# Mutations in a minibinder for VirB1

The target was the peptidoglycan hydrolase VirB1 from Pseudomonadota.

Target sequence: MILTVAAFKMLALTCGPSVHVETLASVARAESSFNSLAIGDNTAGRSYAPASVEQAIQTANALIARGHSLDLGLMQINTKNLRGLRMSVADAFDACKSMAGGARVLVEGYRPAGSEDNQATLLRALSHYNTGNQQRGFTNGYVRRVQYAAQQVVPAIRLGGSPVVVTGPEGGEGAVIVQPPAPPPAPPSWDMYASARYRRDNGDVVAVQPQAQPQQSPQALTPAGSAGPAPVMLQAAPAGSPASGM

Starting binder sequence: MEYSPDSPESMEEIVKNFKEAKRLLGITDEDEALDRLQKAYDKHGKTIEDREKFAAMSAEEKVEFIKRNQ

Modelled complex:
Amino acid sequence: MILTVAAFKMLALTCGPSVHVETLASVARAESSFNSLAIGDNTAGRSYAPASVEQAIQTANALIARGHSLDLGLMQINTKNLRGLRMSVADAFDACKSMAGGARVLVEGYRPAGSEDNQATLLRALSHYNTGNQQRGFTNGYVRRVQYAAQQVVPAIRLGGSPVVVTGPEGGEGAVIVQPPAPPPAPPSWDMYASARYRRDNGDVVAVQPQAQPQQSPQALTPAGSAGPAPVMLQAAPAGSPASGM
Amino acid sequence: MEYSPDSPESMEEIVKNFKEAKRLLGITDEDEALDRLQKAYDKHGKTIEDREKFAAMSAEEKVEFIKRNQ
């Protein structure tokens, strides 16, 4: 089921309030194109878009029984992360619970360092979300894909408009981000157990080149195709550790 | 306050409680209700924990949260 921007905004503010709605929307746009029933099959290298929650659960359970690694639902939560997030397979297809789970993974990856600005920290959290590694999401293009999604979705969040098919040059026609990510040597970022163990065992070496600057959201009322794009932004007030939220 | 450590079983329950809170506040425009909620989060610097507790609130608790933080 593809969420409208208005429905997404309501769920983000009610179910995943720890992360700014524009950040959640950018990730969900890049991960599933707002499809709460999307299934990415990392083992088979394909995706599924079941027509109902029941079909989604049945498909996912069948593939899991065959030993496949899956990314499930709106935020594309990997099956290996479900236990750490206290989520069932059915929960992964609940848009609210997927939103809450995705927000937790982003918060876990949001690790301010020294005097680094909040935008650089957010981009490293996005890299970690995708790969379990604060560098590889830049080199595999994931962070750029989320930044591109932000350019398309942030104006729509402000207008409450309908979903828009993205035809941007980097993604090409029909650039729907429901295909599985390239198989990384590191676990997916939402695999909380694997990500923590991977970081300890491999020594997390962070690339220091996140390049999106914090910017105000555009005040434009136009769809993404007519206004200058905004970079991906973390709003200073709501995101980050409890210390930054005080 | 009735804190529940478990999230509602489905999106429908969380959405239902927010829509009931909106109705109890007398707000008819959903975008207005969401704007007030966002401002309530921002105005008082709610922590991540405080924000996560909102999702588990009953409709009456959500009304109180929004009223108190306007």

Every structure and every effect on binding described here was predicted by computation, not measured.

1. The first mutant, p.Arg51Val in the binder's third helix, came out behind the starting design in the prediction. A long, positive side chain became short and hydrophobic, but neither binder had a reliable placement on the target, so contacts could not explain the loss. The starting design remained the parent sequence.

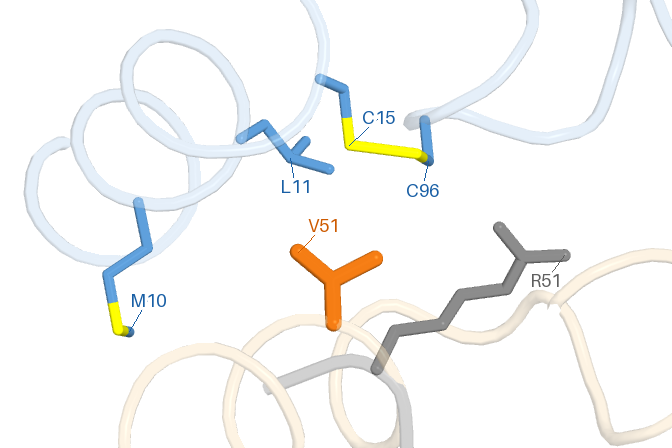
The p.Arg51Val site with target Met10, Leu11, Cys15 and Cys96, showing the old side chain in gray, the new one in orange and target residues in blue. Only one of the repeated predictions is pictured each time, with dashes for its possible hydrogen bonds; the discussion ignores those that don't recur across predictions.

2. Together, p.Glu9Pro, p.Ser10Thr and p.Met11His were predicted to be neutral. This mutant did adopt a defined position, with His11 in its first helix resting against target Cys15, Cys96 and Ala100, while its loop residues Pro9 and Thr10 made no lasting contact. The mutations were not retained.

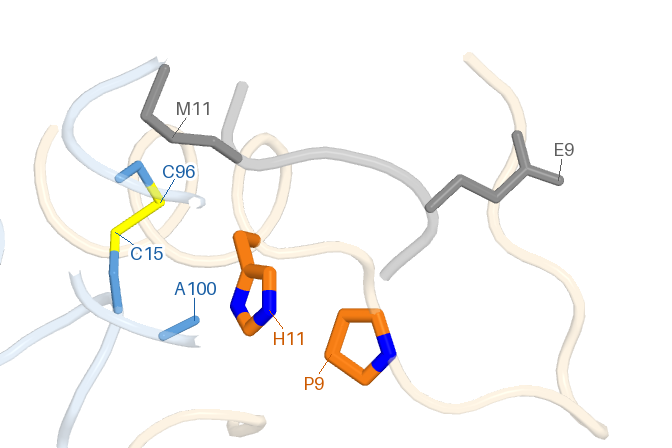
The p.Met11His and p.Glu9Pro sites with target Cys15, Cys96 and Ala100.

3. With p.Gln38Met and p.Tyr41Trp in the second helix and p.Arg51Phe in the third, the modelled interaction got weaker. All three added hydrophobic character, yet the mutant, like the parent sequence, found no clear docking position.

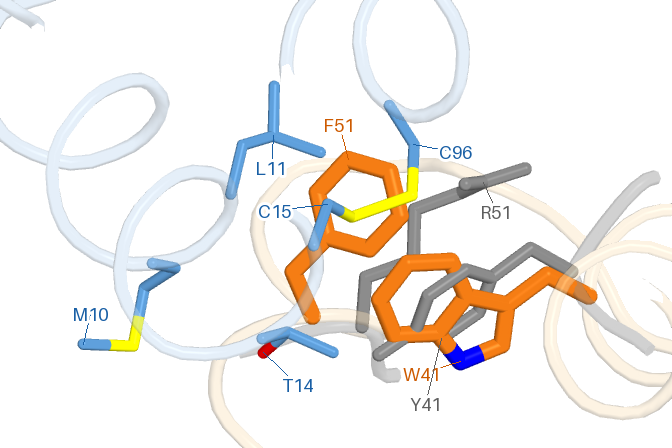
The p.Arg51Phe and p.Tyr41Trp sites with target Met10, Leu11, Thr14 and Cys96.

4. The loop mutation p.Gly45Gln was computed to be unfavorable. Glycine may have eased the turn between the binder's second and third helices, but there were no dependable contacts to interpret before or after.

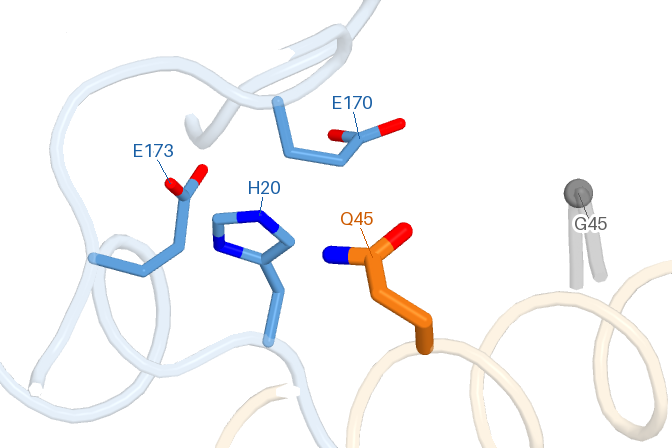
The p.Gly45Gln site with target His20, Glu170 and Glu173.

5. A mutant combining p.Val15Tyr, p.Phe18Thr and p.Arg51Met was less likely to bind, by the model. It moved aromatic bulk along the first helix and removed a charge from the third. Its placement stayed uncertain, and no single mutation could be blamed.

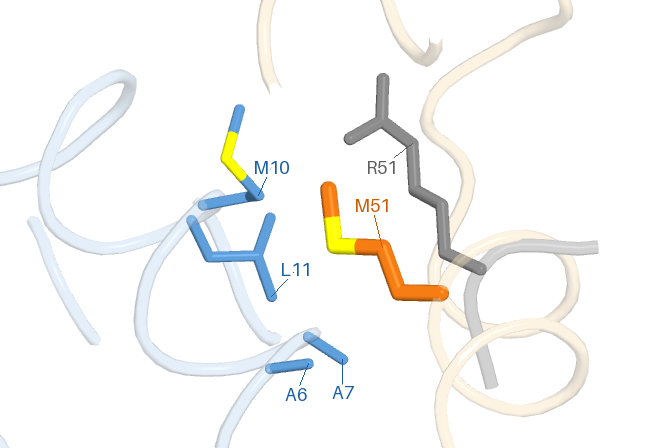
The p.Arg51Met site with target Ala6, Ala7, Met10 and Leu11.

6. On its own, p.Phe18Leu was predicted to be deleterious. Leucine kept this first-helix position hydrophobic, so the ring's size or shape may have mattered, although neither complex was defined well enough to show how.

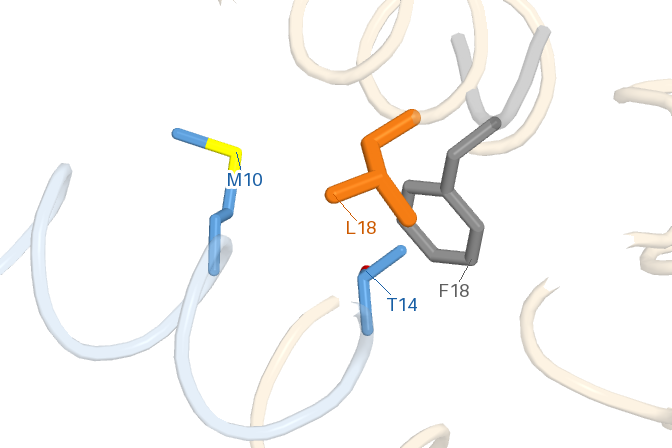
The p.Phe18Leu site with target Met10 and Thr14.

7. The modelled interaction weakened with p.Lys19Leu in the first helix and p.Ile48Met and p.Glu52Ala in the third. Two charges disappeared and a branched side chain became more flexible. Without a settled binding geometry, the cause remained open.

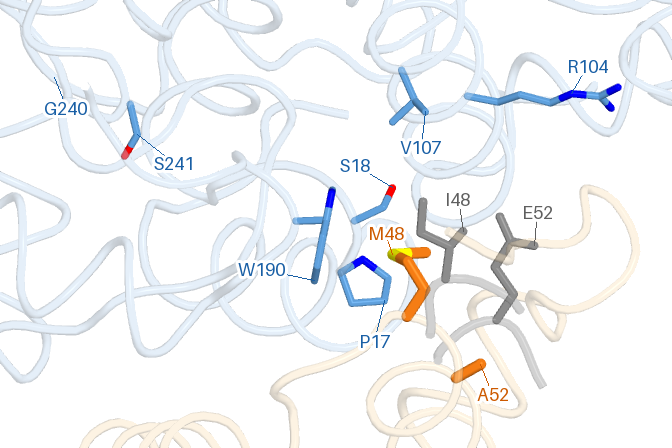
The p.Ile48Met and p.Glu52Ala sites with target Pro17, Ser18, Arg104 and Val107.

8. The combination of p.Val15Ile, p.Leu34Ile and p.Thr47His fell behind in the prediction. Two conservative helix substitutions and a larger loop residue produced no trustworthy interface, and the starting design was still the parent sequence.

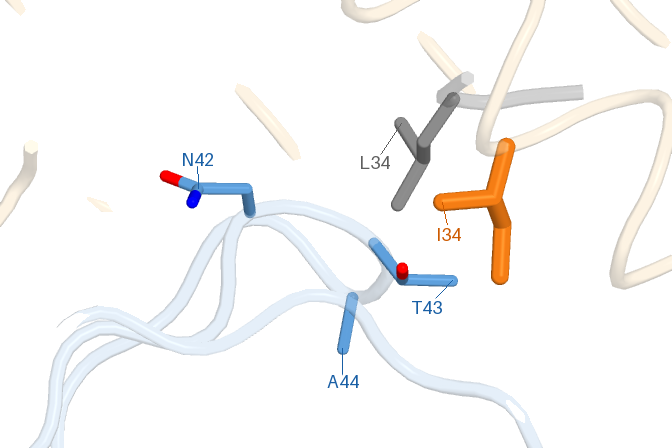
The p.Leu34Ile site with target Asn42, Thr43 and Ala44.

9. With p.Glu9Pro, p.Met11His and p.Ile14Val, the modelled interaction got far stronger, and this mutant became the parent sequence. The binder now had a defined position, in which its Pro9 lay against target Cys96. Its His11 contacted target Leu11 and Ala95 and used its own backbone to hydrogen-bond to target Asp94. Its Val14 nestled among target Met10, Leu11, Thr14 and Cys96, a largely nonpolar patch that plausibly suited a compact hydrophobic side chain. Mutant 2 had carried Pro9 and His11 without a gain, which suggested a role for Val14, but it also differed at position 10, so the effect was not isolated.

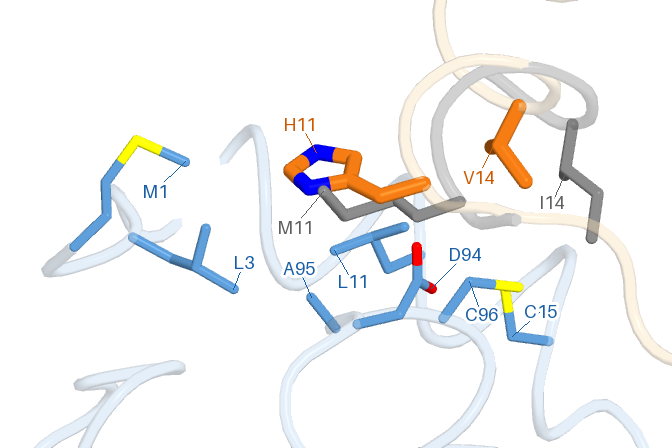
The p.Ile14Val and p.Met11His sites with target Leu11, Cys15, Asp94, Ala95 and Cys96.

10. Jointly, p.Ser10Arg, p.Asp42Pro and p.Ala55Ile were computed to be highly unfavorable. In the parent sequence, Ser10 had grazed target Asp94, Cys96 and Lys97, Asp42 had lacked a steady partner, and Ala55 had sat against target Thr14 and Pro17. The mutant lost its defined placement. Proline could have disrupted the second helix, or isoleucine could have crowded a close contact, but these possibilities were not separated.

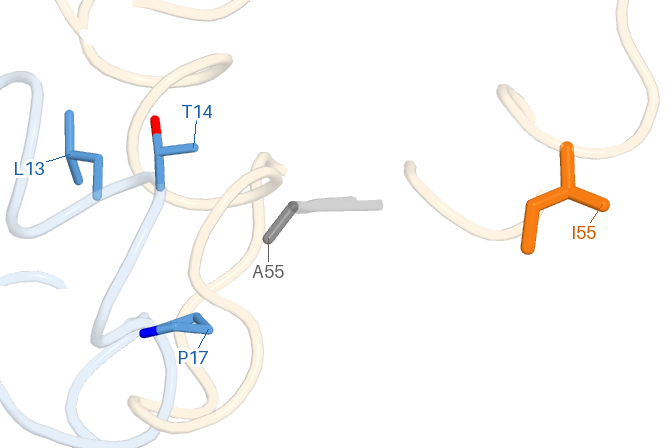
The p.Ala55Ile site with target Leu13, Thr14 and Pro17.

11. The single mutation p.Thr47Val made the binder much less likely to bind, by the model. Thr47 had made no persistent target contact, so the interface did not explain why docking became uncertain. Valine has a similar shape but no hydroxyl, a group that may have stabilized the binder's loop leading into its third helix.

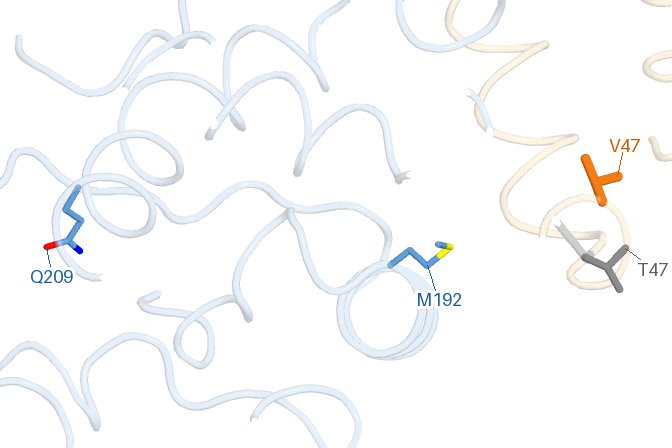
The p.Thr47Val site with target Met192 and Gln209.

12. In the first helix, p.Asn17His was predicted to be beneficial and joined the parent sequence. Neither asparagine nor histidine engaged the target consistently, leaving the gain unexplained by contacts.

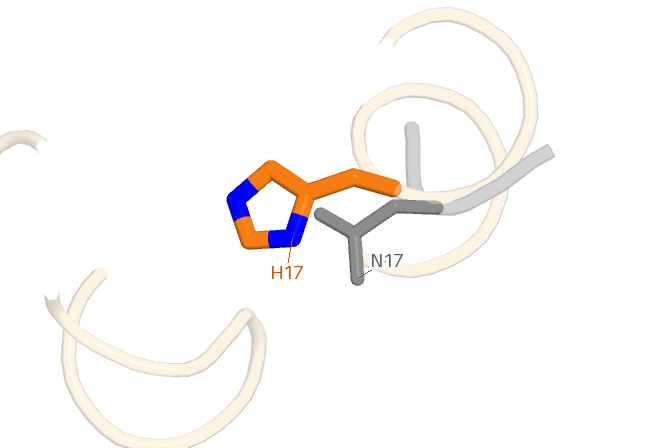
The p.Asn17His site, with no target residue near enough to draw.

13. The second-helix mutation p.Leu37Gln came out far behind in the prediction. Binder Leu37 had packed against target Leu13, whereas the glutamine mutant could not be placed reliably. A polar amide was probably a poor substitute in this hydrophobic pairing.

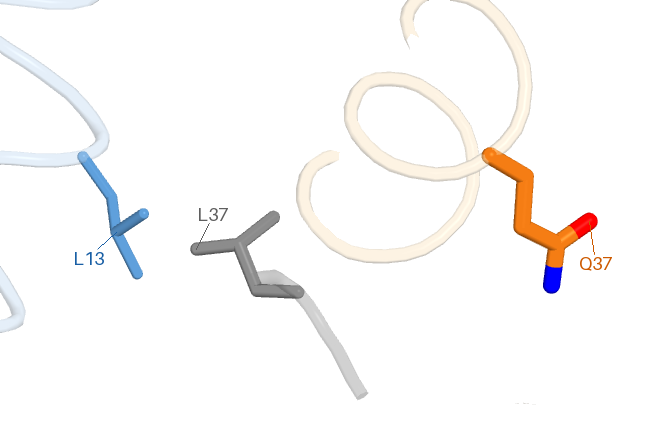
The p.Leu37Gln site with target Leu13.

14. The set p.Glu2Met, p.Ser10Thr and p.Asp31Glu was computed to be favorable, and all three entered the parent sequence. Near the binder's amino terminus, Met2 brushed target Thr14, where Glu2 had made no regular contact. Thr10 kept serine's faint contacts with target Asp94, Cys96 and Lys97. In the second helix, position 31 traded a glancing contact with target Ala6 for one with Gly160. These marginal contacts did not reveal which mutation helped.

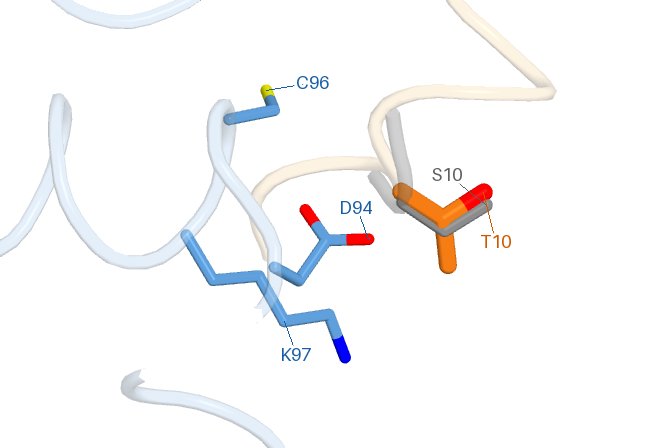
The p.Ser10Thr site with target Asp94, Cys96 and Lys97.

15. With p.Leu37Gln, p.Tyr41Leu and p.Asp42Glu, all in the second helix, the modelled interaction got much weaker. Binder Leu37 and Tyr41 had both pressed against target Leu13, with the tyrosine also hydrogen-bonding to its backbone, and binder Asp42 had contacted target Val164. No dependable arrangement survived. A leucine side chain could not supply that hydrogen bond, although p.Leu37Gln alone had already caused a large loss in mutant 13.

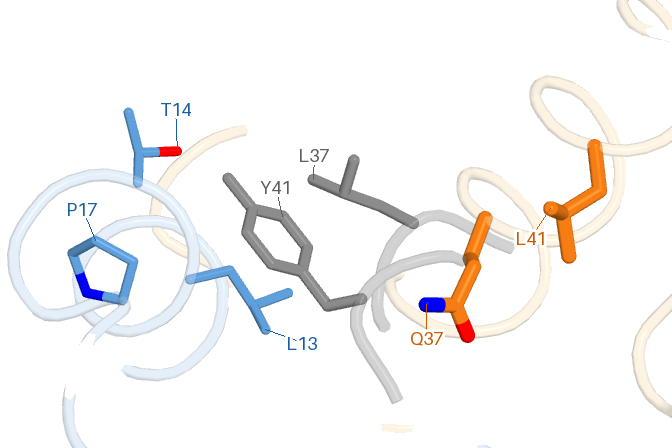
The p.Leu37Gln and p.Tyr41Leu sites with target Leu13, Thr14 and Pro17.

16. Tried alone on the updated parent sequence, p.Leu37Gln was predicted to be strongly deleterious. Packing against target Leu13 again gave way to an uncertain placement, even with binder Tyr41 and Asp42 intact. This supported the inference that position 37 needed a hydrophobic side chain.

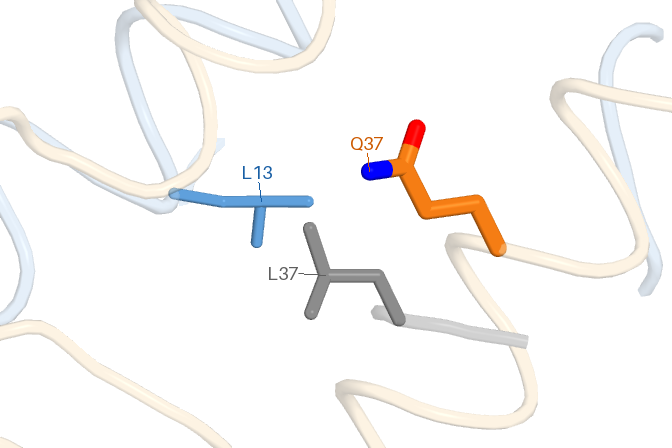
The p.Leu37Gln site beside target Leu13.

The best design overall was mutant 14, which came out far ahead of the start in the prediction and had a confidently modelled interface. It carried p.Glu2Met, p.Glu9Pro, p.Ser10Thr, p.Met11His, p.Ile14Val, p.Asn17His and p.Asp31Glu.

Final binder sequence: MMYSPDSPPTHEEVVKHFKEAKRLLGITDEEEALDRLQKAYDKHGKTIEDREKFAAMSAEEKVEFIKRNQ

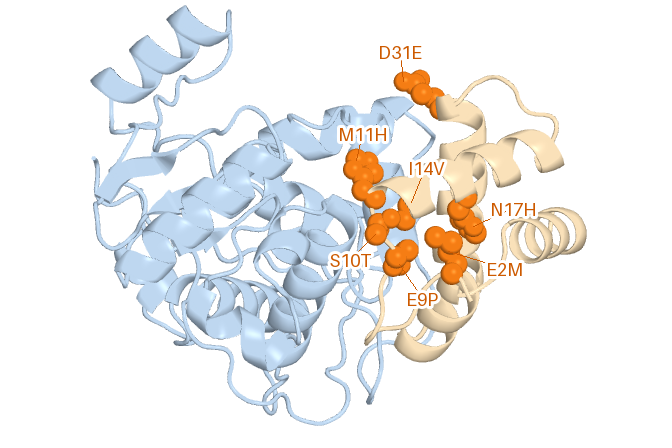
The whole final complex, with the target in pale blue, the binder in pale orange and side chains that differ from the start as orange spheres.

The predictions favored a binder that covered the target's largely hydrophobic helical surface from Met10 to Cys15, along with neighboring Cys96. Binder Pro9, His11 and a compact Val14 were favored there as a group, while Val15, Phe18 and Leu34 supplied nonpolar packing around target Met10. Target Leu13 appeared to call for a hydrophobic partner at binder position 37, accompanied by Tyr41, which offered both a ring and a hydrogen bond.

Polar contacts bordered this patch in the final model. Binder Asp6 formed a salt bridge with target Arg86, and binder Gln38 hydrogen-bonded to target Lys9. Binder Asp35, Lys46 and Arg51 hydrogen-bonded to the target backbone at Ser162, Thr167 and Pro17, respectively. The binder's third helix added nonpolar packing, with Ile48 against target residues including Val107 and Val176, and a small Ala55 against target Pro17.

The predictions most clearly disfavored glutamine at binder position 37 and valine in place of Thr47, even though that threonine had no steady target contact. Proline at 42, isoleucine at 55 and arginine at 10 were disfavored as a set. Less direct evidence, from single mutations of the uncertainly placed starting design, favored keeping the binder's aromatic Phe18, flexible Gly45 and long, charged Arg51.